Side-chain substitutions in a minibinder against a Clostridioides difficile rhodanese-like protein

The surface covered by the binder, on a rhodanese-like domain-containing protein from Clostridioides difficile, comprised a largely hydrophobic helix near the C-terminus, the loops leading into it, and a neighbouring helical patch edged with charged residues. All structures and binding effects described here were computed rather than measured.

The target sequence was: MTNDFKKEKKEDYFVNLKAISTEVLQEKVQDNAWVIVDTRLNDAYNGWKLDGVKRGGHIKGAVDFSANWLSVYSDRKDEVLEQALKTKRIDLDKNIVLYDANGKDALVVADYLSKKGYKYLYKYDIKQWADDENLPMERYKNYQMIVPAFIIKDILDGKIPETLKIQRI

The 84-residue starting binder was: MEFEIDVEAINLSGAKAKRTAPNQLVVILYFEDGETDTIKYTAEEDGVVVESDELFPGAPIVLIVITLDEDGNFSARHEKPEIE

Co-folded model of the target and the binder:
Amino acid sequence: MTNDFKKEKKEDYFVNLKAISTEVLQEKVQDNAWVIVDTRLNDAYNGWKLDGVKRGGHIKGAVDFSANWLSVYSDRKDEVLEQALKTKRIDLDKNIVLYDANGKDALVVADYLSKKGYKYLYKYDIKQWADDENLPMERYKNYQMIVPAFIIKDILDGKIPETLKIQRI
Amino acid sequence: MEFEIDVEAINLSGAKAKRTAPNQLVVILYFEDGETDTIKYTAEEDGVVVESDELFPGAPIVLIVITLDEDGNFSARHEKPEIE
């Protein structure tokens, strides 16, 4: 992440992601030539409301490929990430929509994919989708039990998280 | 108390959780080939530090169900998630 916070610009191919409209995205979510990729933390994908997004979860039909995975240090990082691309069907010949809520995660993933020869990359702001209750989203049924790290801190501090109290009822 | 974390893993054969210090939880993932990976959470005054071995992005999501008993001890098991 660069703190110089350069605006997206046309200096390099992979930093000049074309935005896709909500209307076009709606047409494409069921199109086999398109892959919709959630680049946020998996907590958001699972169901938690993060980064000001009005509904938790992911766009129906999306797969996850978190920008956070790219900062992991490992001798096997490229091997593991390439297997993830294959498993999730994020293929070179697809049109790839990379969405986030913070304006950064999609660009991080796009930079990675562009260096691997991906050419048909688009960006999308999930806040637009989440703001429209008629647009379908998915989440894990009991996502509140699948806790982010900050909830684990509360547990270690001896607190009973609010979300876990509700589920005991 | 019971809670879960999600991990992307293939051929997971088991999981263990333990309190390694008053402010630490370690989750140990066991794989069929005998390899292990760990995820360590350390609660600090102003946050939590998460240290993990390699991530396995792209593998199926596996839920690690973690139980904290009345004595403050952790244990774990794994199970497959269901989408709503």

In the starting model, the binder's first strand ran alongside target Met145 to Val147, and its sheet lay against the helix bearing Ile152, Ile155 and Leu156. A binder loop reached target Trp69 and Val80, while the binder's tail followed Glu138 to Lys141. Each round altered the best design so far, termed the reference, and was judged against it. Substitutions always refer to the binder.

The first round introduced Leu68→Lys, and the binder was predicted to bind much less readily. Leu68 had only grazed target Ile155, yet the variant could not be placed on the target with confidence. A charge may have been poorly tolerated beside this hydrophobic surface, or the binder's own sheet may have needed the leucine.

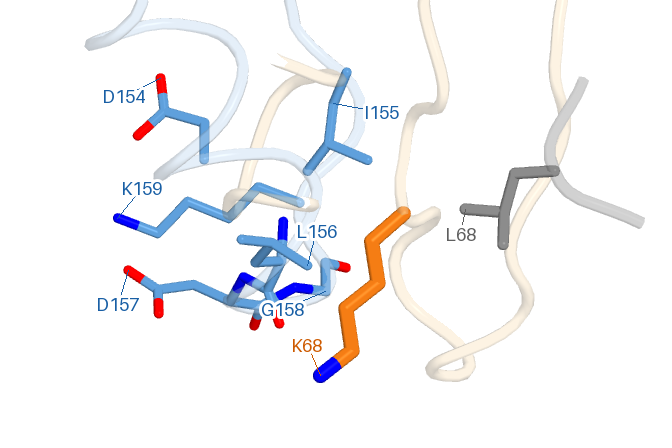
Leu68→Lys, overlaid on the earlier pose near target Ile155, Leu156 and Lys159, with the old side chain in gray, the new one in orange and target residues in blue. Only one of the repeated predictions is pictured each time, with dashes for its possible hydrogen bonds; the description keeps to bonds found in a majority of the models.

Phe3→Leu appeared strongly unfavorable to predicted binding. Phe3, on the first strand, had nestled among target Val147, Ile152, Ile155 and Leu164, and no reliable complex emerged without it. Leucine is also hydrophobic, so the site probably depended on the size and flat shape of the ring.

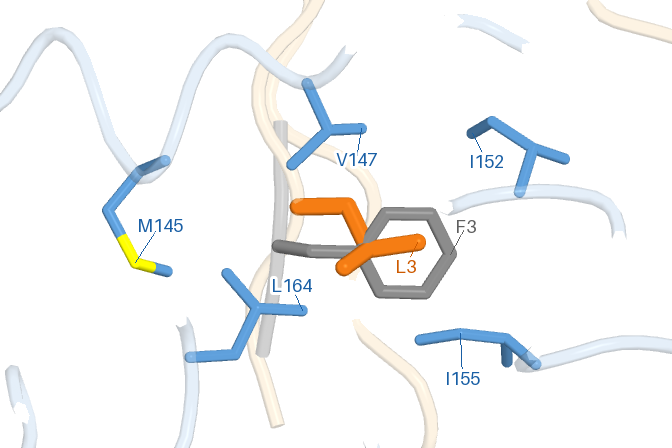
Phe3→Leu among target Val147, Ile152, Ile155 and Leu164.

The modelled grip of the Glu4→Gln variant neither tightened nor loosened. Both residues formed backbone hydrogen bonds with target Met145 and Val147 and rested against Met145 and Ile146. Main-chain pairing does not require a charged side chain, which plausibly explained the tolerance. Glu4 was retained.

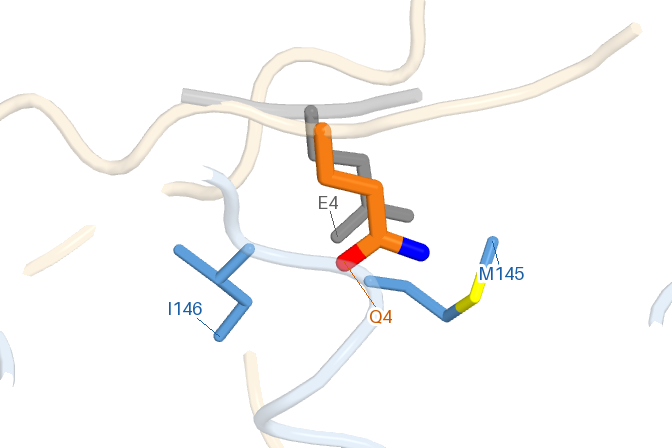
Glu4→Gln beside target Met145 and Ile146.

With Glu44→Ile/Ile61→Val, the predicted interaction suffered severely. The backbone of Glu44 had hydrogen-bonded to target Lys153, and Ile61, in a loop, had leaned on Tyr140. The variant's pose was uncertain. A branched residue might have disturbed the backbone at 44, or the shorter valine might have reached Tyr140 less well, but these effects could not be separated.

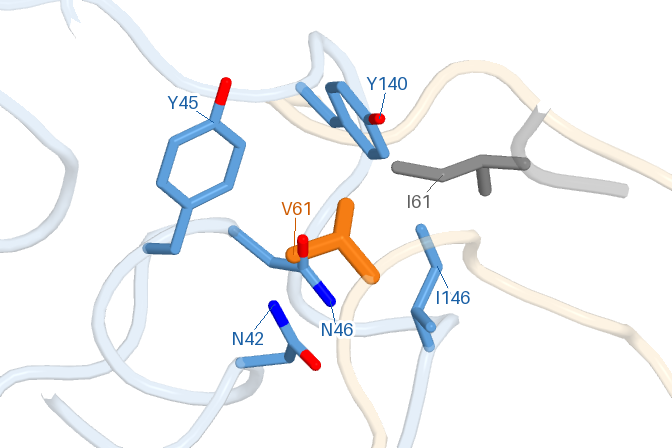
Ile61→Val, overlaid on the earlier pose near target Tyr45, Tyr140 and Ile146.

With Asp6→Ile/Glu82→Ile in place, computed binding was far weaker than for the reference, and no dependable pose was found. Asp6 had hydrogen-bonded to target Asn46 and contacted Ile146, whereas Glu82 in the tail had just brushed Tyr140 and Lys141. Isoleucine offers neither side-chain hydrogen bonds nor charge, and either loss could have mattered.

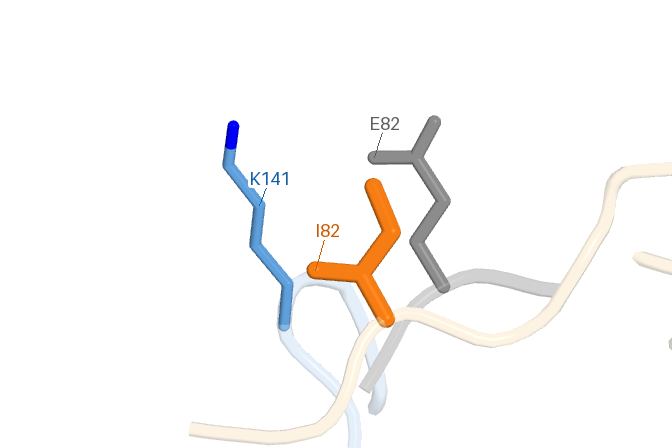
Glu82→Ile beside target Lys141.

For Phe3→Tyr/Asp6→Asn, the predicted verdict was much worse binding, with the binder's position unresolved. Tyrosine would bring a hydroxyl into the hydrophobic site around target Val147 and Ile152, and asparagine would remove the charge from the partner of Asn46. The result fitted a selective site for Phe3, although either change could have been responsible.

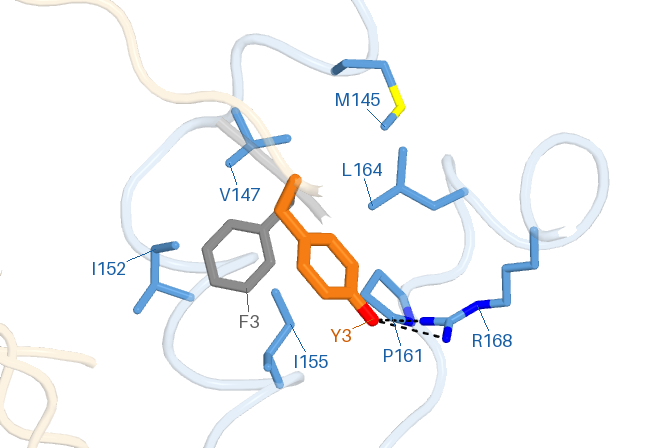
Phe3→Tyr among target Val147, Ile152, Ile155 and Leu164.

Carrying Glu2→Asp/Glu82→Asp, the binder was expected to engage the target far less readily. Glu2 had made only glancing contact with target Met145 and Leu164, as had Glu82 with Tyr140 and Lys141. Both substitutions shortened the side chain while keeping its charge, and such marginal contacts did not explain why a credible pose was lost.

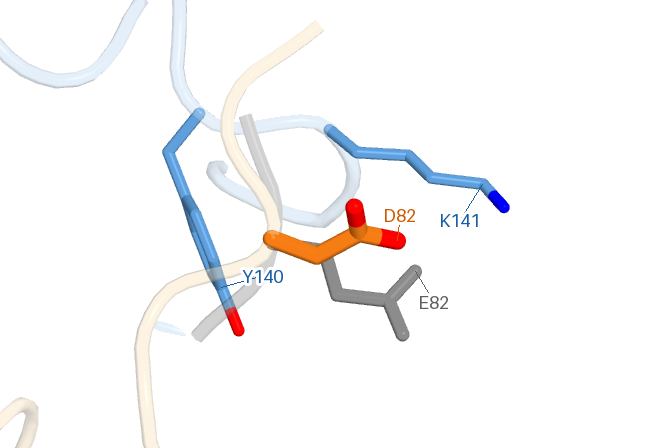
Glu82→Asp beside target Tyr140 and Lys141.

Gly47→Tyr/Pro57→Met seemed highly detrimental to modelled binding and left no trustworthy complex. Gly47 had lain on a strand at the fringe of target Lys153, and Pro57 had sat in a loop against Trp69, Val80 and Leu81. A large ring in place of glycine could have strained the strand, or the flexible methionine could have fitted the patch poorly.

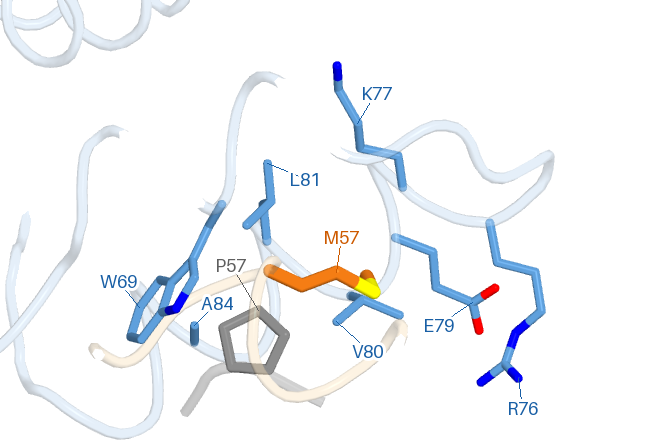
Pro57→Met, overlaid on the earlier pose near target Trp69, Val80 and Leu81.

The predicted hold of the Glu44→Arg variant loosened greatly, and its placement became doubtful. Arginine could in principle have kept the backbone hydrogen bond to target Lys153. Since the earlier isoleucine had also removed the acid, a negative charge near that lysine may have been useful, although no salt bridge had been seen.

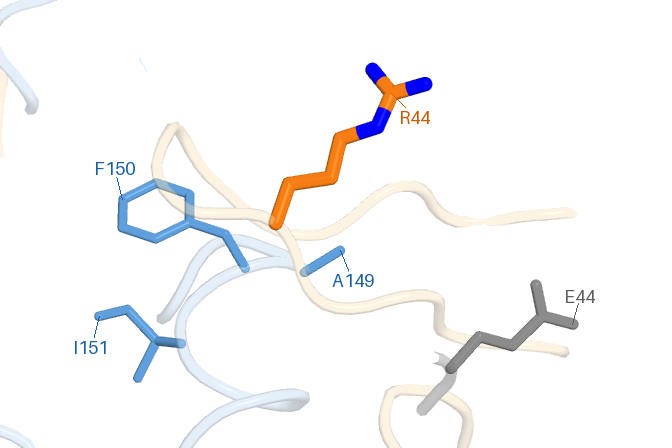
Glu44→Arg, overlaid on the earlier pose near target Ala149, Phe150 and Ile151.

Under Arg19→Lys, the computed interaction deteriorated sharply, with no convincing arrangement of the two chains. Arg19, on the second strand, had scarcely reached target Leu156, and lysine preserved its charge. The contacts offered no explanation for so large an effect.

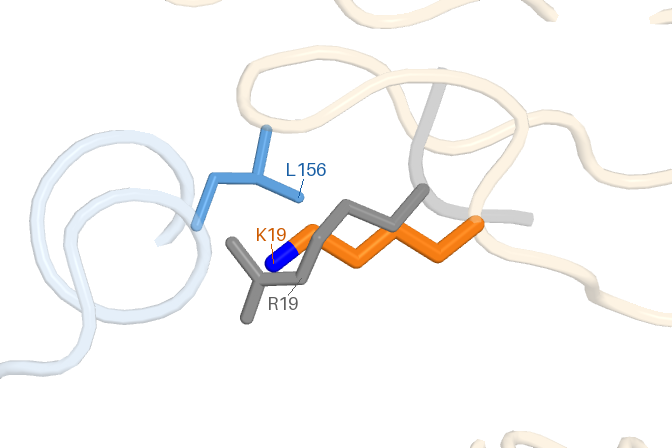
Arg19→Lys near target Leu156.

With Ala43→Met/Glu84→Asn, predicted binding fell far below that of the reference, and the pose was unreliable. Ala43 had fitted against target Lys153 and Leu156, where methionine might have lacked room. Glu84 had contacted Arg139 and Lys141, holding Arg139 through both backbone pairing and a salt bridge that asparagine cannot form. Either change was a plausible cause.

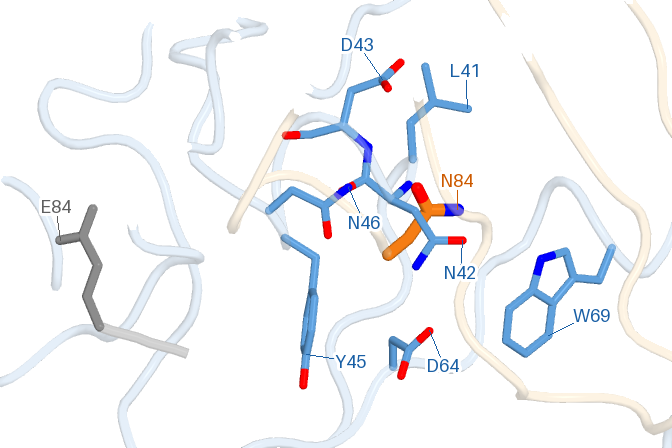
Glu84→Asn, overlaid on the earlier pose, with target Asn42, Tyr45, Asn46, Asp64 and Trp69 drawn.

The modelled verdict on Arg19→His was a large decline. As with lysine, a faint contact with target Leu156 gave way to an undetermined pose. Arginine may have served the binder's own structure, but the interface did not reveal how.

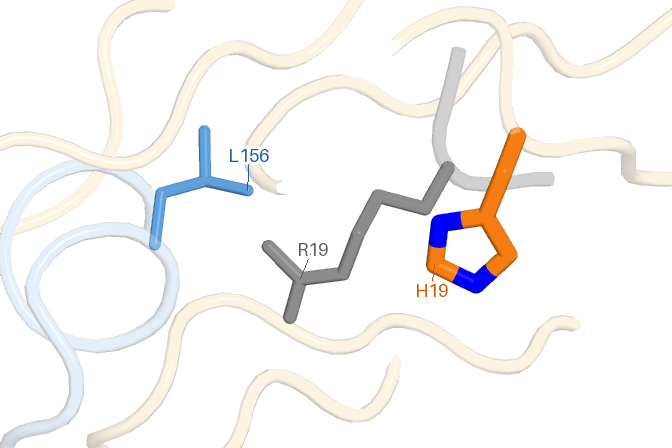
Arg19→His, overlaid on the earlier pose near target Leu156.

Bearing Pro57→Leu, the binder was predicted to bind much more readily. Leucine kept the contacts with target Trp69 and Val80, though not that with Leu81, and binder Ala59 now lay against Tyr140. Leucine suits such a hydrophobic patch, and releasing the proline's constraint may have let the loop settle better. The earlier methionine had been accompanied by Gly47→Tyr, so it gave no clean comparison. This variant became the reference.

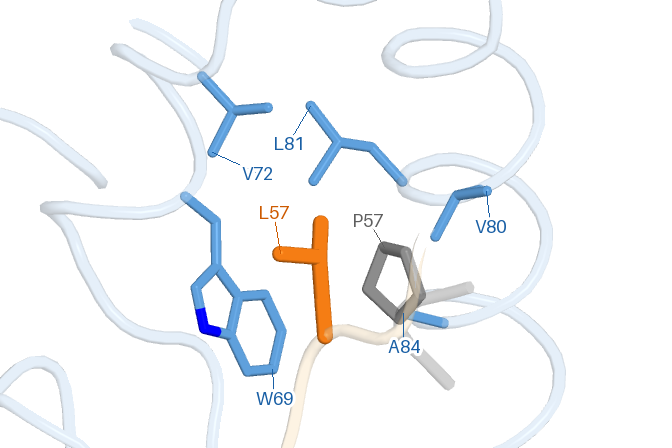
Pro57→Leu beside target Trp69, Val80 and Leu81.

Placed in this reference, Arg19→Ser/Leu55→Phe appeared unfavorable to predicted binding. Ser19 had no persistent target contact. In the loop, Leu55 had touched target Val72, Arg76 and Val80, whereas phenylalanine exchanged Arg76 for Ser74, and binder Phe74 lost its contact with Ile155. The larger ring may have shifted the binder, but replacing Arg19 had already been costly on its own.

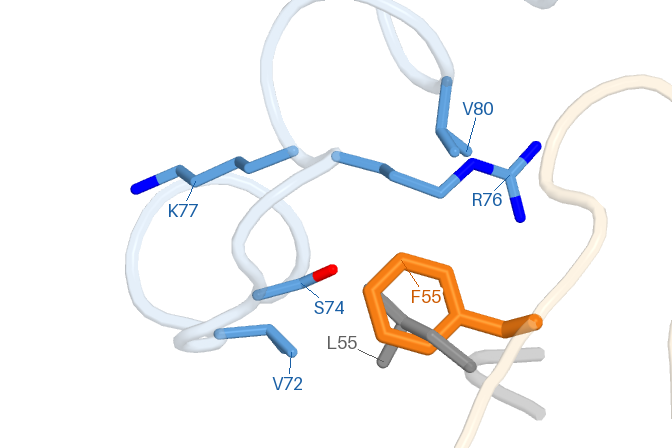
Leu55→Phe among target Val72, Ser74, Arg76 and Val80.

The computed grip of the Glu4→Lys/Ala59→Ser variant tightened. Lys4 kept the backbone pairing and packing of the glutamate. Ala59 had contacted target Tyr45 and Tyr140, with a backbone hydrogen bond to Asp64, while Ser59 hydrogen-bonded to Asp64 and Lys88 and rested on Trp69. Binder Leu57 regained Leu81, Pro60 met Tyr45, and Glu2 settled against Met145. A hydroxyl can donate to an acid and accept from a lysine, making serine the likelier contributor, but neither substitution was tested alone. Both were carried into the new reference.

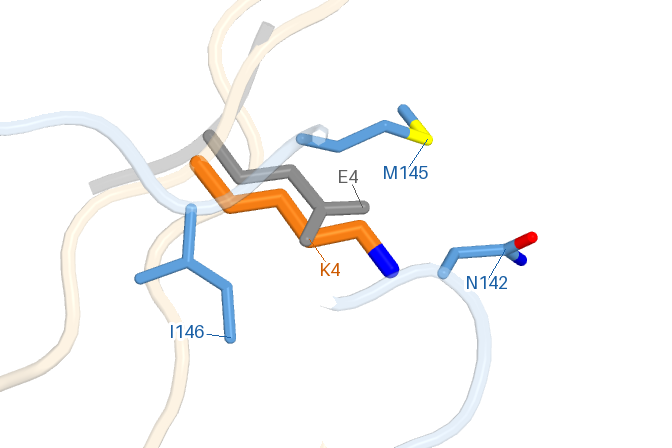
Glu4→Lys beside target Asn142, Met145 and Ile146.

With Ser59→Val, the predicted interaction suffered badly. Valine gave up the hydrogen bonds to target Asp64 and Lys88 and the contact with Trp69, and merely skimmed Thr87. Binder Ile61 gained Tyr140, but Glu2, Tyr41 and Pro60 lost their respective contacts with Gln167, Ala149 and Tyr45. Binder Asp6 and Glu8 also approached the like charges of Asp43 and Asp64. A branched, nonpolar residue apparently could not occupy this polar site, and the disturbance spread across the interface.

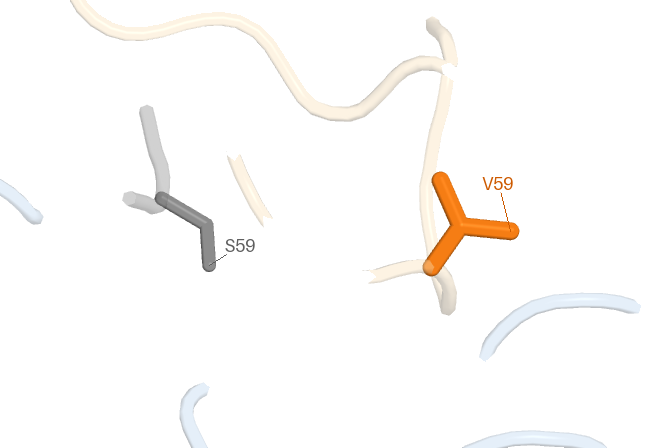
Ser59→Val, with the old binder overlaid on the new pose and no target residue near enough to be drawn.

With Tyr41→Phe/Ile83→Leu in place, modelled binding was far weaker than for the reference. Phe41 still lay on target Ala149 and Ile152, and Leu83 still met Glu138 and Tyr140. These unchanged contacts did not account for the decline, which might have reflected the missing hydroxyl or the altered branching in the tail.

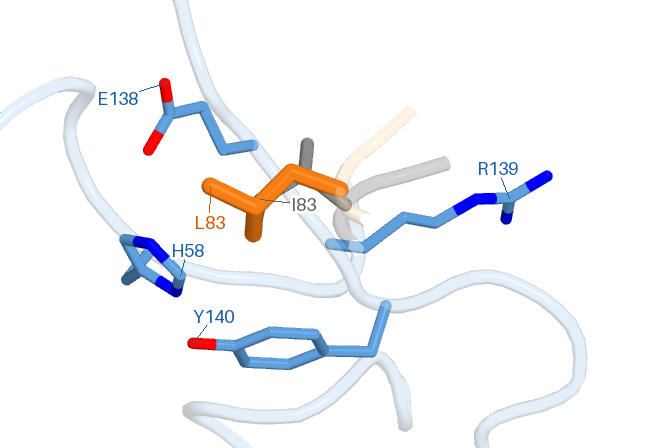
Ile83→Leu near target Glu138, Arg139 and Tyr140.

For Tyr41→Phe/Glu45→Lys, the prediction was again much worse binding. Phe41 retained target Ile152 but lost Ala149, and binder Val48 lost Lys153. Lys45, like the glutamate before it, hardly reached Lys153, though it brought a like charge into the vicinity. The shared Tyr41→Phe in these two rounds suggested a role for the hydroxyl, without isolating it.

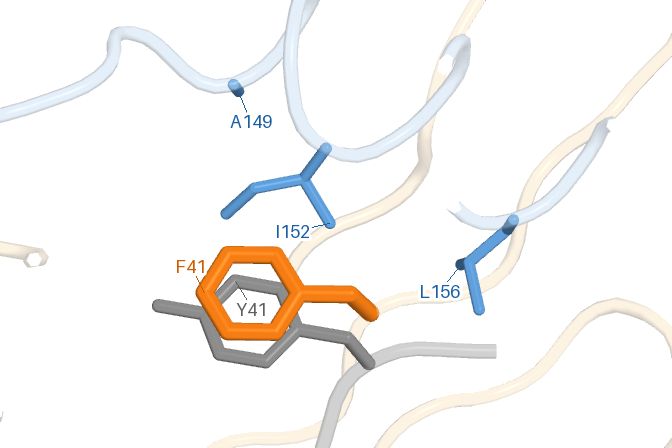
Tyr41→Phe beside target Ala149, Ile152 and Leu156.

The best design overall therefore carried Glu4→Lys/Pro57→Leu/Ala59→Ser. It was predicted to bind far better than the starting design, with a confidently modelled interface.

Its sequence was: MEFKIDVEAINLSGAKAKRTAPNQLVVILYFEDGETDTIKYTAEEDGVVVESDELFLGSPIVLIVITLDEDGNFSARHEKPEIE

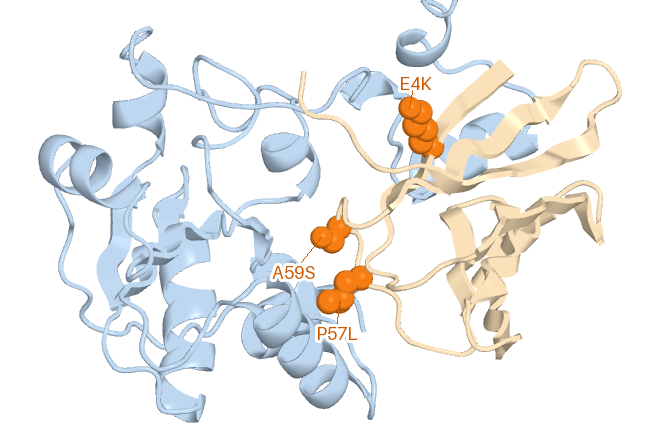
The final complex, with the target in pale blue, the binder in pale orange and the side chains differing from the start as orange spheres.

Taken together, the predictions favored a binder that covered the target's hydrophobic helix with phenylalanine at position 3, supported by Tyr41, a small Ala43 and Phe74. Position 4 paired with target Met145 and Val147 through its backbone and accommodated glutamate, glutamine or lysine. The gains centred on the loop, where the models preferred leucine at 57 against target Trp69, Val80 and Leu81, and a small hydrogen-bonding serine at 59 between Asp64 and Lys88. The best model also kept Asp6 at target Asn46, Glu44 near Lys153, and salt bridges from Glu54, Glu82 and Glu84 to Arg76, Lys141 and Arg139, respectively, although most of these were not probed individually. The predictions argued against shrinking Phe3, placing valine at 59 or a positive charge at 44 or 68, and, less directly, removing the hydroxyl of Tyr41. They also favored retaining Arg19, whose sensitivity showed that a residue with little target contact was not necessarily free to change.